# Mutating a minibinder against RuvC

The target was the bacterial crossover junction endodeoxyribonuclease RuvC: MKIIGIDPGFGRMGYAIVEKTGQKEKLIEADCIQTKTGQKHEARLLQLGQSLETIIKKHKPQALAVEKLYFAKNQKTALAVAEARGVVLYLAGFYQLEVLEFSPLEIKMGLTGYGRADKNQIKKMLRLILKNNDLPKLDDATDAIAIALIGLSRAYPHLS

The starting design was an 88-residue helical minibinder: MSEREKALMRMRAYTRLRGEFPEADAIFAEQIVKALGAKSLEEFDEKLEEVIRLKKEKIEKTGLSDAYIFLKYGKNPDAFLDYLYKKD

The binder's first helix lay across a largely hydrophobic patch formed by RuvC's M109, G110, L111, L128, I129 and I150. Around it sat the target's polar Q23, E25, E106, S153 and R154. The binder's third helix reached RuvC's Q23 and P157.

All structures and outcomes here are computed predictions, not measurements. Each variant was made from, and compared with, the best design so far, and every mutation is in the binder.

## R12→M

R12 formed a salt bridge with RuvC's E25 and hydrogen-bonded to its Q23, though near the like charge of its K20. Methionine came out far behind in the prediction. No reliable pose emerged, probably because a neutral, greasy side chain cannot replace those polar bonds.

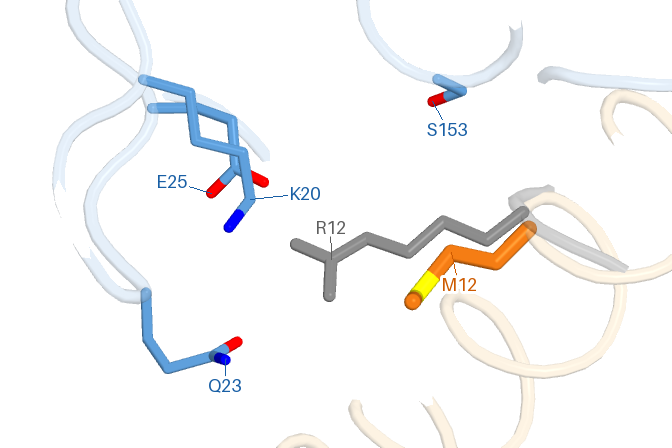
R12→M overlaid on the earlier pose near RuvC's K20, Q23 and E25, with the old side chain gray, the new one orange and target residues blue. Here and below, any dashes link polar atoms that lie close in one sampled model; the description keeps to bonds found in a majority of the models.

## L41→A

L41, in the third helix, rested against RuvC's Q23. Alanine ranked better and was carried forward. It only grazed Q23, and binder R12 lost its hydrogen bond there, but binder M11 and T15 gained hydrogen bonds to RuvC's S153. The first helix may have settled differently.

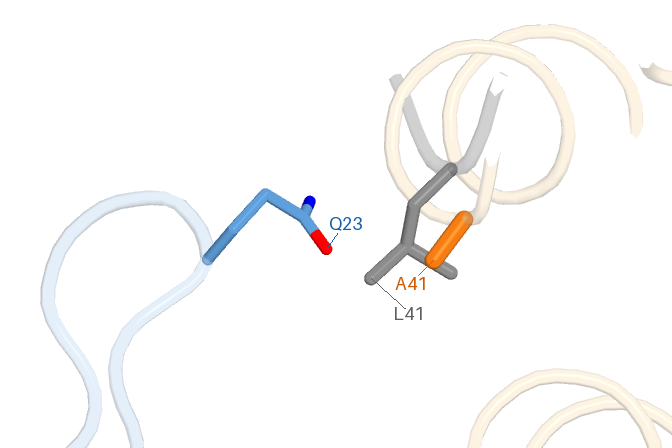
L41→A beside RuvC's Q23.

## M11→F

M11 nestled among RuvC's G110, I129, I150 and S153. Phenylalanine was predicted to diminish binding sharply and gave no dependable pose. A rigid ring probably fits poorly where a flexible chain can adapt.

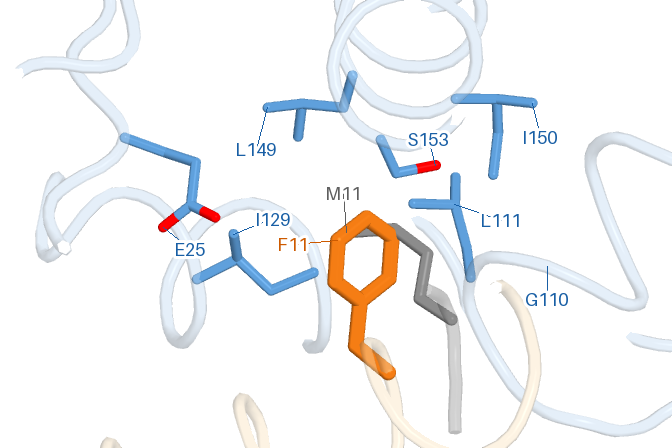
M11→F among RuvC's G110, I129, I150 and S153.

## A7→S

A7 brushed RuvC's M125 and L128. With serine the modelled interaction got much weaker, and the placement became uncertain. A hydroxyl may be costly beside these nonpolar side chains.

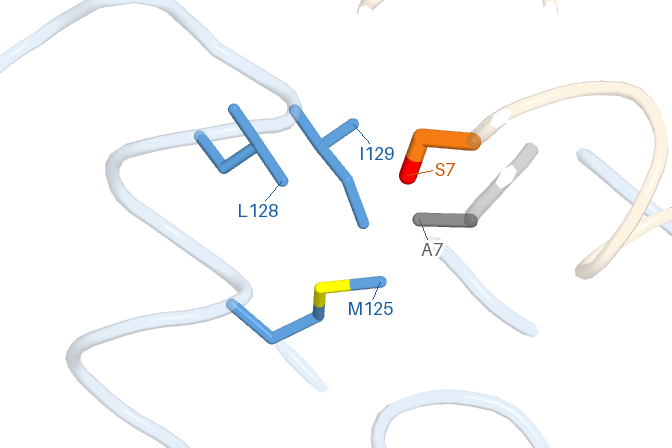
A7→S near RuvC's M125, L128 and I129.

## E42→D

E42 leaned on RuvC's Q23. Aspartate ranked about level and was not kept. It added a hydrogen bond to Q23, and binder R4 reached that residue's backbone, without evident benefit.

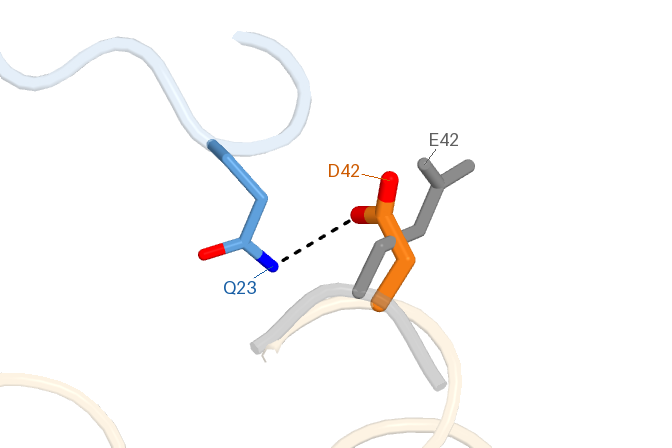
E42→D next to RuvC's Q23.

## R4→K

R4 paired with RuvC's E25, hydrogen-bonded to its I129 backbone and lay against its L128, I129 and K131. Lysine ranked far worse, with no trustworthy pose. Charge alone apparently fell short of arginine's longer reach and branched hydrogen-bonding head.

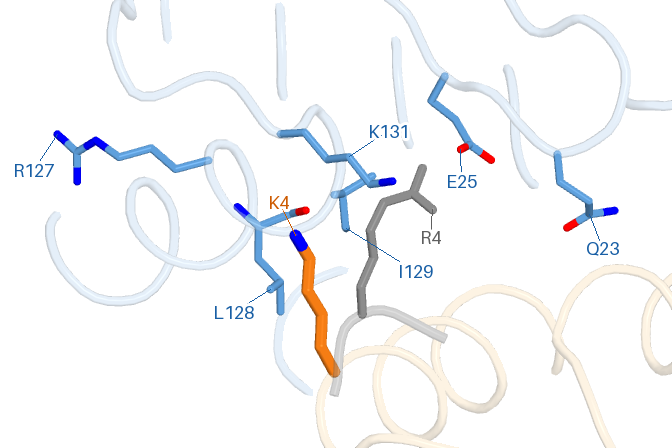
R4→K overlaid on the earlier pose near RuvC's E25, L128, I129 and K131.

## L8→V + Y14→F + G19→E

L8 contacted RuvC's E25 and I129, Y14 covered its E106, M109 and G110, and G19 skimmed its R154. The variant fell far behind in the prediction and could not be placed reliably. Shortened packing, a missing hydroxyl or the added acid could each be responsible.

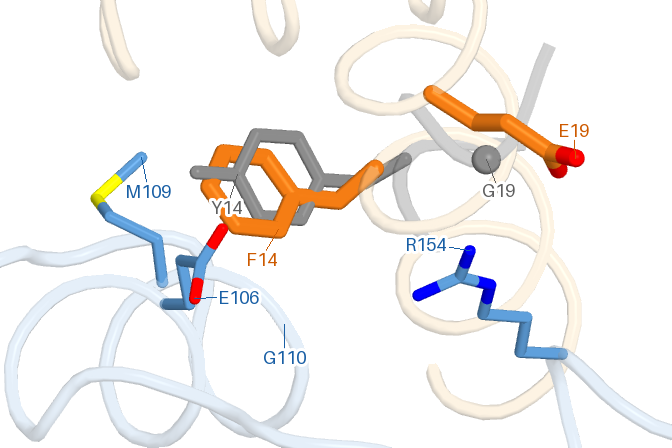
Y14→F and G19→E near RuvC's E106, M109, G110 and R154.

## R18→D

R18 made a salt bridge with RuvC's E106. The modelled interaction got far weaker with aspartate, and no clear pose remained. The charge reversal likely turned attraction into repulsion.

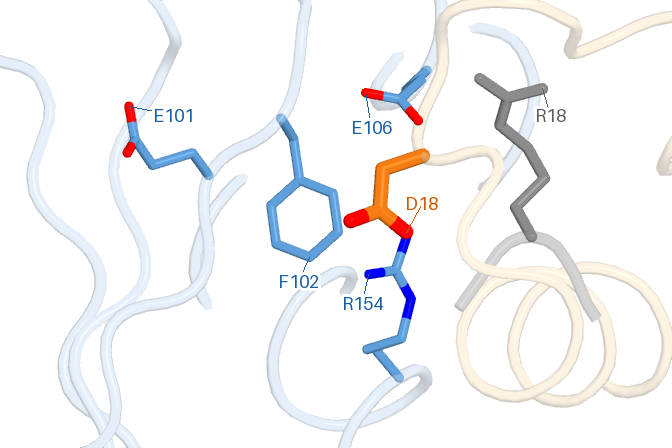
R18→D overlaid on the earlier pose near RuvC's E106 and R154.

## A26→Y + E42→D

A26, in the second helix, scarcely reached RuvC's M109, while E42 lay against its Q23. The pair was predicted to boost binding, and both were kept. Y26 now covered the target's M109 and G113, and D42 hydrogen-bonded to Q23. Since E42→D alone had been neutral, the ring's added packing was the likelier cause.

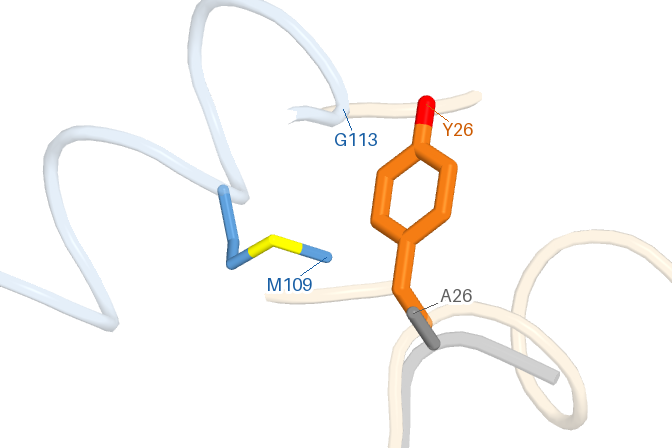
A26→Y beside RuvC's M109 and G113.

## V33→A

V33, also in the second helix, had no lasting contact with the target. Alanine ranked much worse. It made no contact either, and although binder R18 lost its packing against RuvC's E106, the contacts do not readily explain so large a drop.

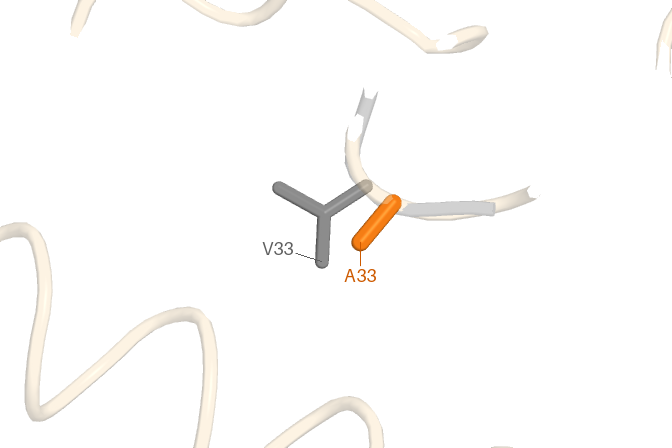
V33→A, with no target residue close enough to draw.

## E23→S + A41→L + D78→E

The binder's E23 and D78 lay away from the interface, and A41 only grazed RuvC's Q23. This variant came out ahead in the prediction, and all three mutations were carried forward. Restored L41 packed against Q23 and binder R12 regained its hydrogen bond there, while binder M11 and T15 lost theirs to RuvC's S153. Alanine had earlier outranked leucine, so the gain cannot simply be credited to the reversion.

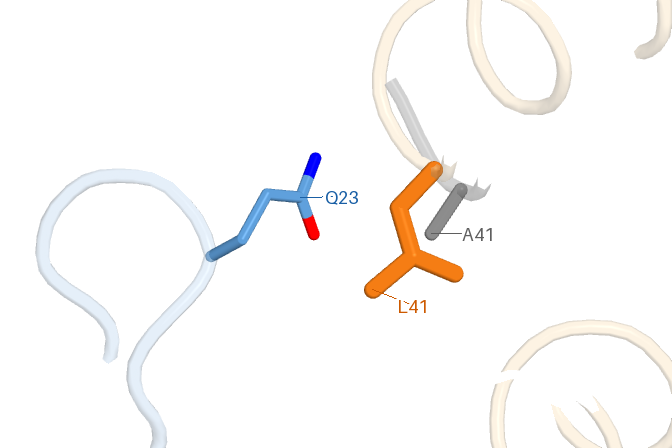
A41→L beside RuvC's Q23.

## R4→K + T15→F + R18→A

R4 and R18 held the salt bridges to RuvC's E25 and E106, and T15 sat against its I150 and S153. Predicted binding diminished greatly, leaving no convincing pose. R4→K had been damaging alone, so the effects of the other two mutations remained unknown.

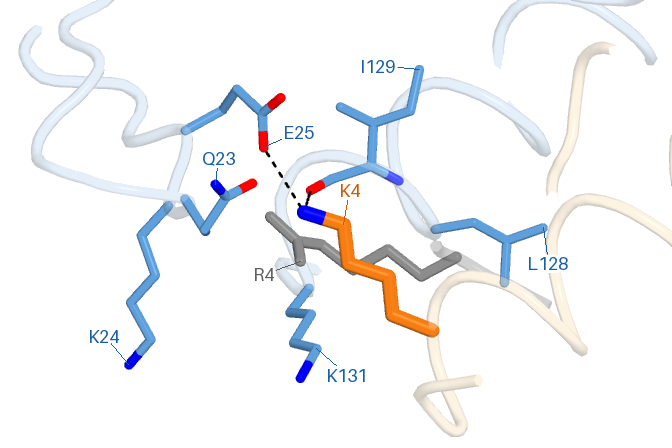
R4→K near RuvC's Q23, E25, I129 and K131.

## V33→A + E49→Q

V33 lay off the interface, and E49 rested on RuvC's P157. The modelled interaction was essentially unchanged, and neither mutation was kept. Q49 drew back from P157, while binder R12 and T15 gained contacts with the target's S153. The earlier penalty for V33→A did not show in this setting.

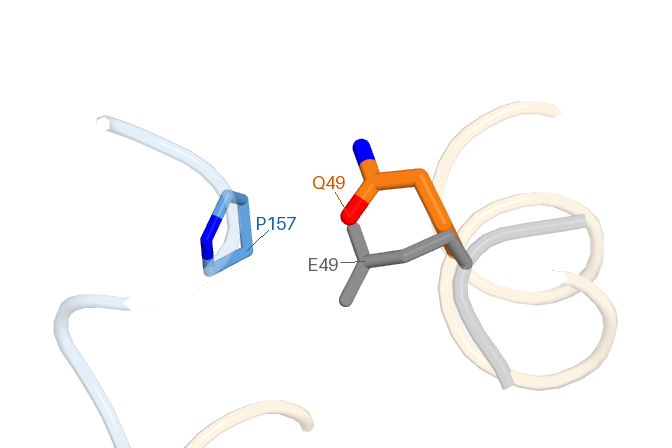
E49→Q next to RuvC's P157.

## E3→T + Y14→K + R18→A

E3 touched RuvC's L128, Y14 spanned its E106, M109 and G110, and R18 paired with E106. The combination ranked far worse. T3 barely reached L128, K14 made only a hydrogen bond to the M109 backbone, and A18 lost the salt bridge. New hydrogen bonds to the target's S153 apparently could not offset these losses.

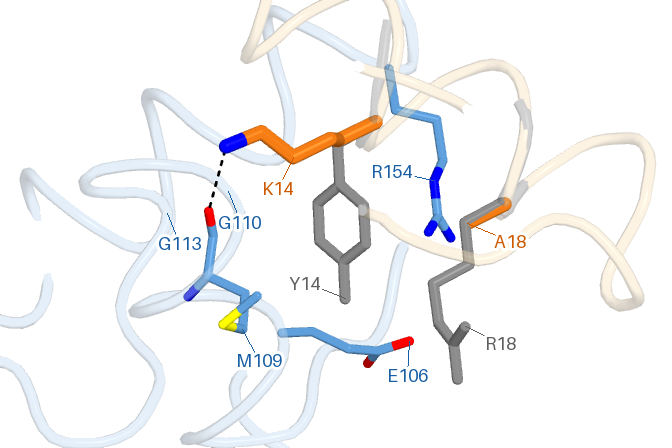
Y14→K and R18→A near RuvC's E106, M109, G110 and R154.

## Y14→H + R16→D + E49→M

Y14 lay over RuvC's E106, M109 and G110, R16 against its R154, and E49 against its P157. These mutations were predicted to diminish binding severely, and the pose was uncertain. The smaller ring at position 14 may have covered less surface, but no mutation was isolated.

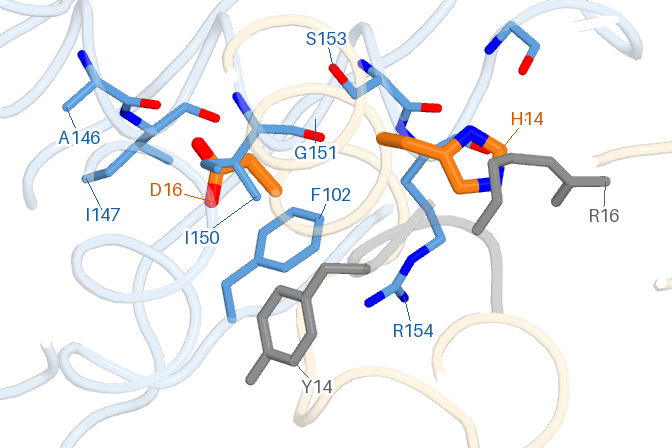
Y14→H and R16→D overlaid on the earlier pose near RuvC's I150, S153 and R154.

## Y14→N + R18→E + D42→L

Y14 and R18 both engaged RuvC's E106, and D42 hydrogen-bonded to its Q23. The variant came out far behind in the prediction, without a settled pose. An acid at position 18 again probably faced repulsion, though losing the ring or the hydrogen bond may also have mattered.

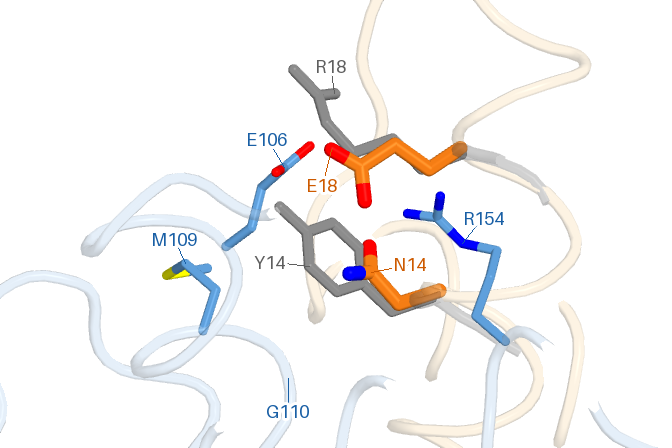
Y14→N and R18→E overlaid on the earlier pose near RuvC's E106, M109 and G110.

## R4→A + L41→Y

R4 bonded to RuvC's E25 and to its Q23 and I129 backbones, while L41 packed against Q23. The modelled interaction got much weaker. A4 retained only its contact with the target's L128, and Y41 still touched Q23. Binder R12 also let go of Q23 and E25, bonding to RuvC's S153 instead. Losing both salt bridges to E25 was a plausible cause.

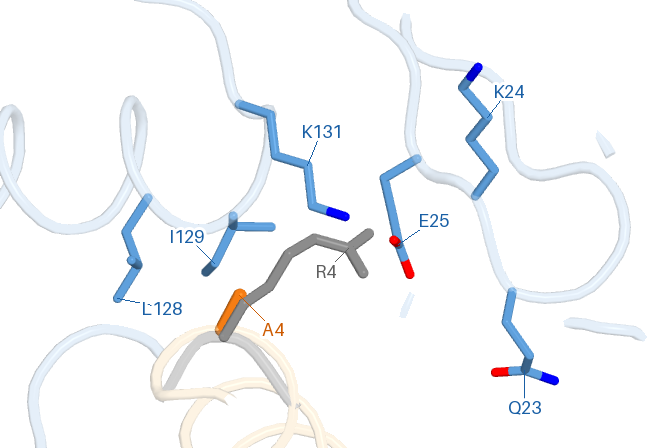
R4→A near RuvC's Q23, E25, L128 and I129.

## V33→A + K55→Y

Neither V33 nor K55 made steady contact with RuvC. The variant ranked about the same and was not adopted. Both new side chains stayed off the interface, and added contacts from binder R12 and T15 to the target's S153 brought no evident gain.

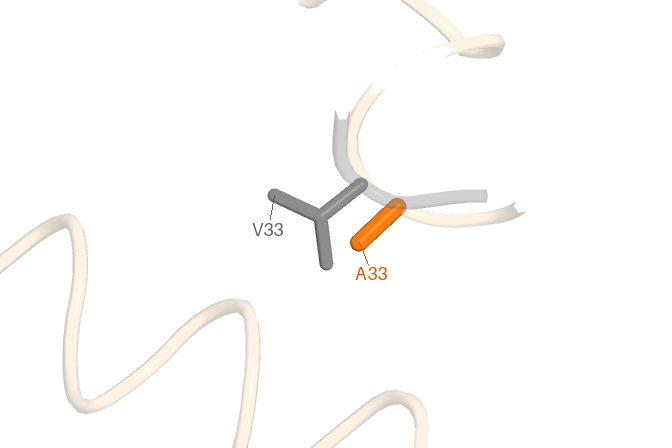
V33→A, with no target residue near enough to show.

## The final design

The best design overall carried E23→S + A26→Y + E42→D + D78→E, with position 41 back at leucine: MSEREKALMRMRAYTRLRGEFPSADYIFAEQIVKALGAKSLDEFDEKLEEVIRLKKEKIEKTGLSDAYIFLKYGKNPEAFLDYLYKKD

It ranked far better than the start, with a confidently predicted interface.

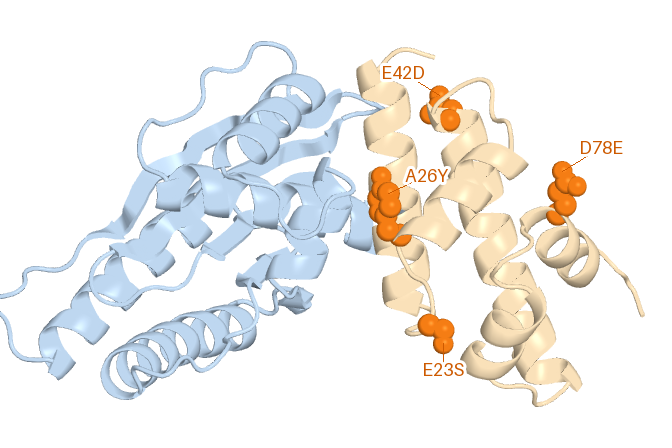
The final complex, with RuvC pale blue, the binder pale orange and side chains that differ from the start as orange spheres.

## What RuvC wants from a binder

The predictions favored a first helix with a nonpolar center and arginines at its flanks. Binder R4 and R12 paired with RuvC's E25, and R18 with its E106. Between them, the target's hydrophobic patch suited flexible methionine at binder position 11 and alanine at 7. L8, Y14 and T15 added packing, though they were only ever changed alongside other positions.

At the edges, the predictions favored tyrosine at binder position 26, over RuvC's M109 and G113. Near its Q23, leucine or alanine at binder position 41 and either acid at 42 were tolerated. Extra hydrogen bonds to the target's S153 were no reliable sign of improvement.

The predictions argued against replacing these three arginines (even with lysine at position 4), placing an acid opposite RuvC's E106, or introducing phenylalanine at binder position 11 or serine at 7.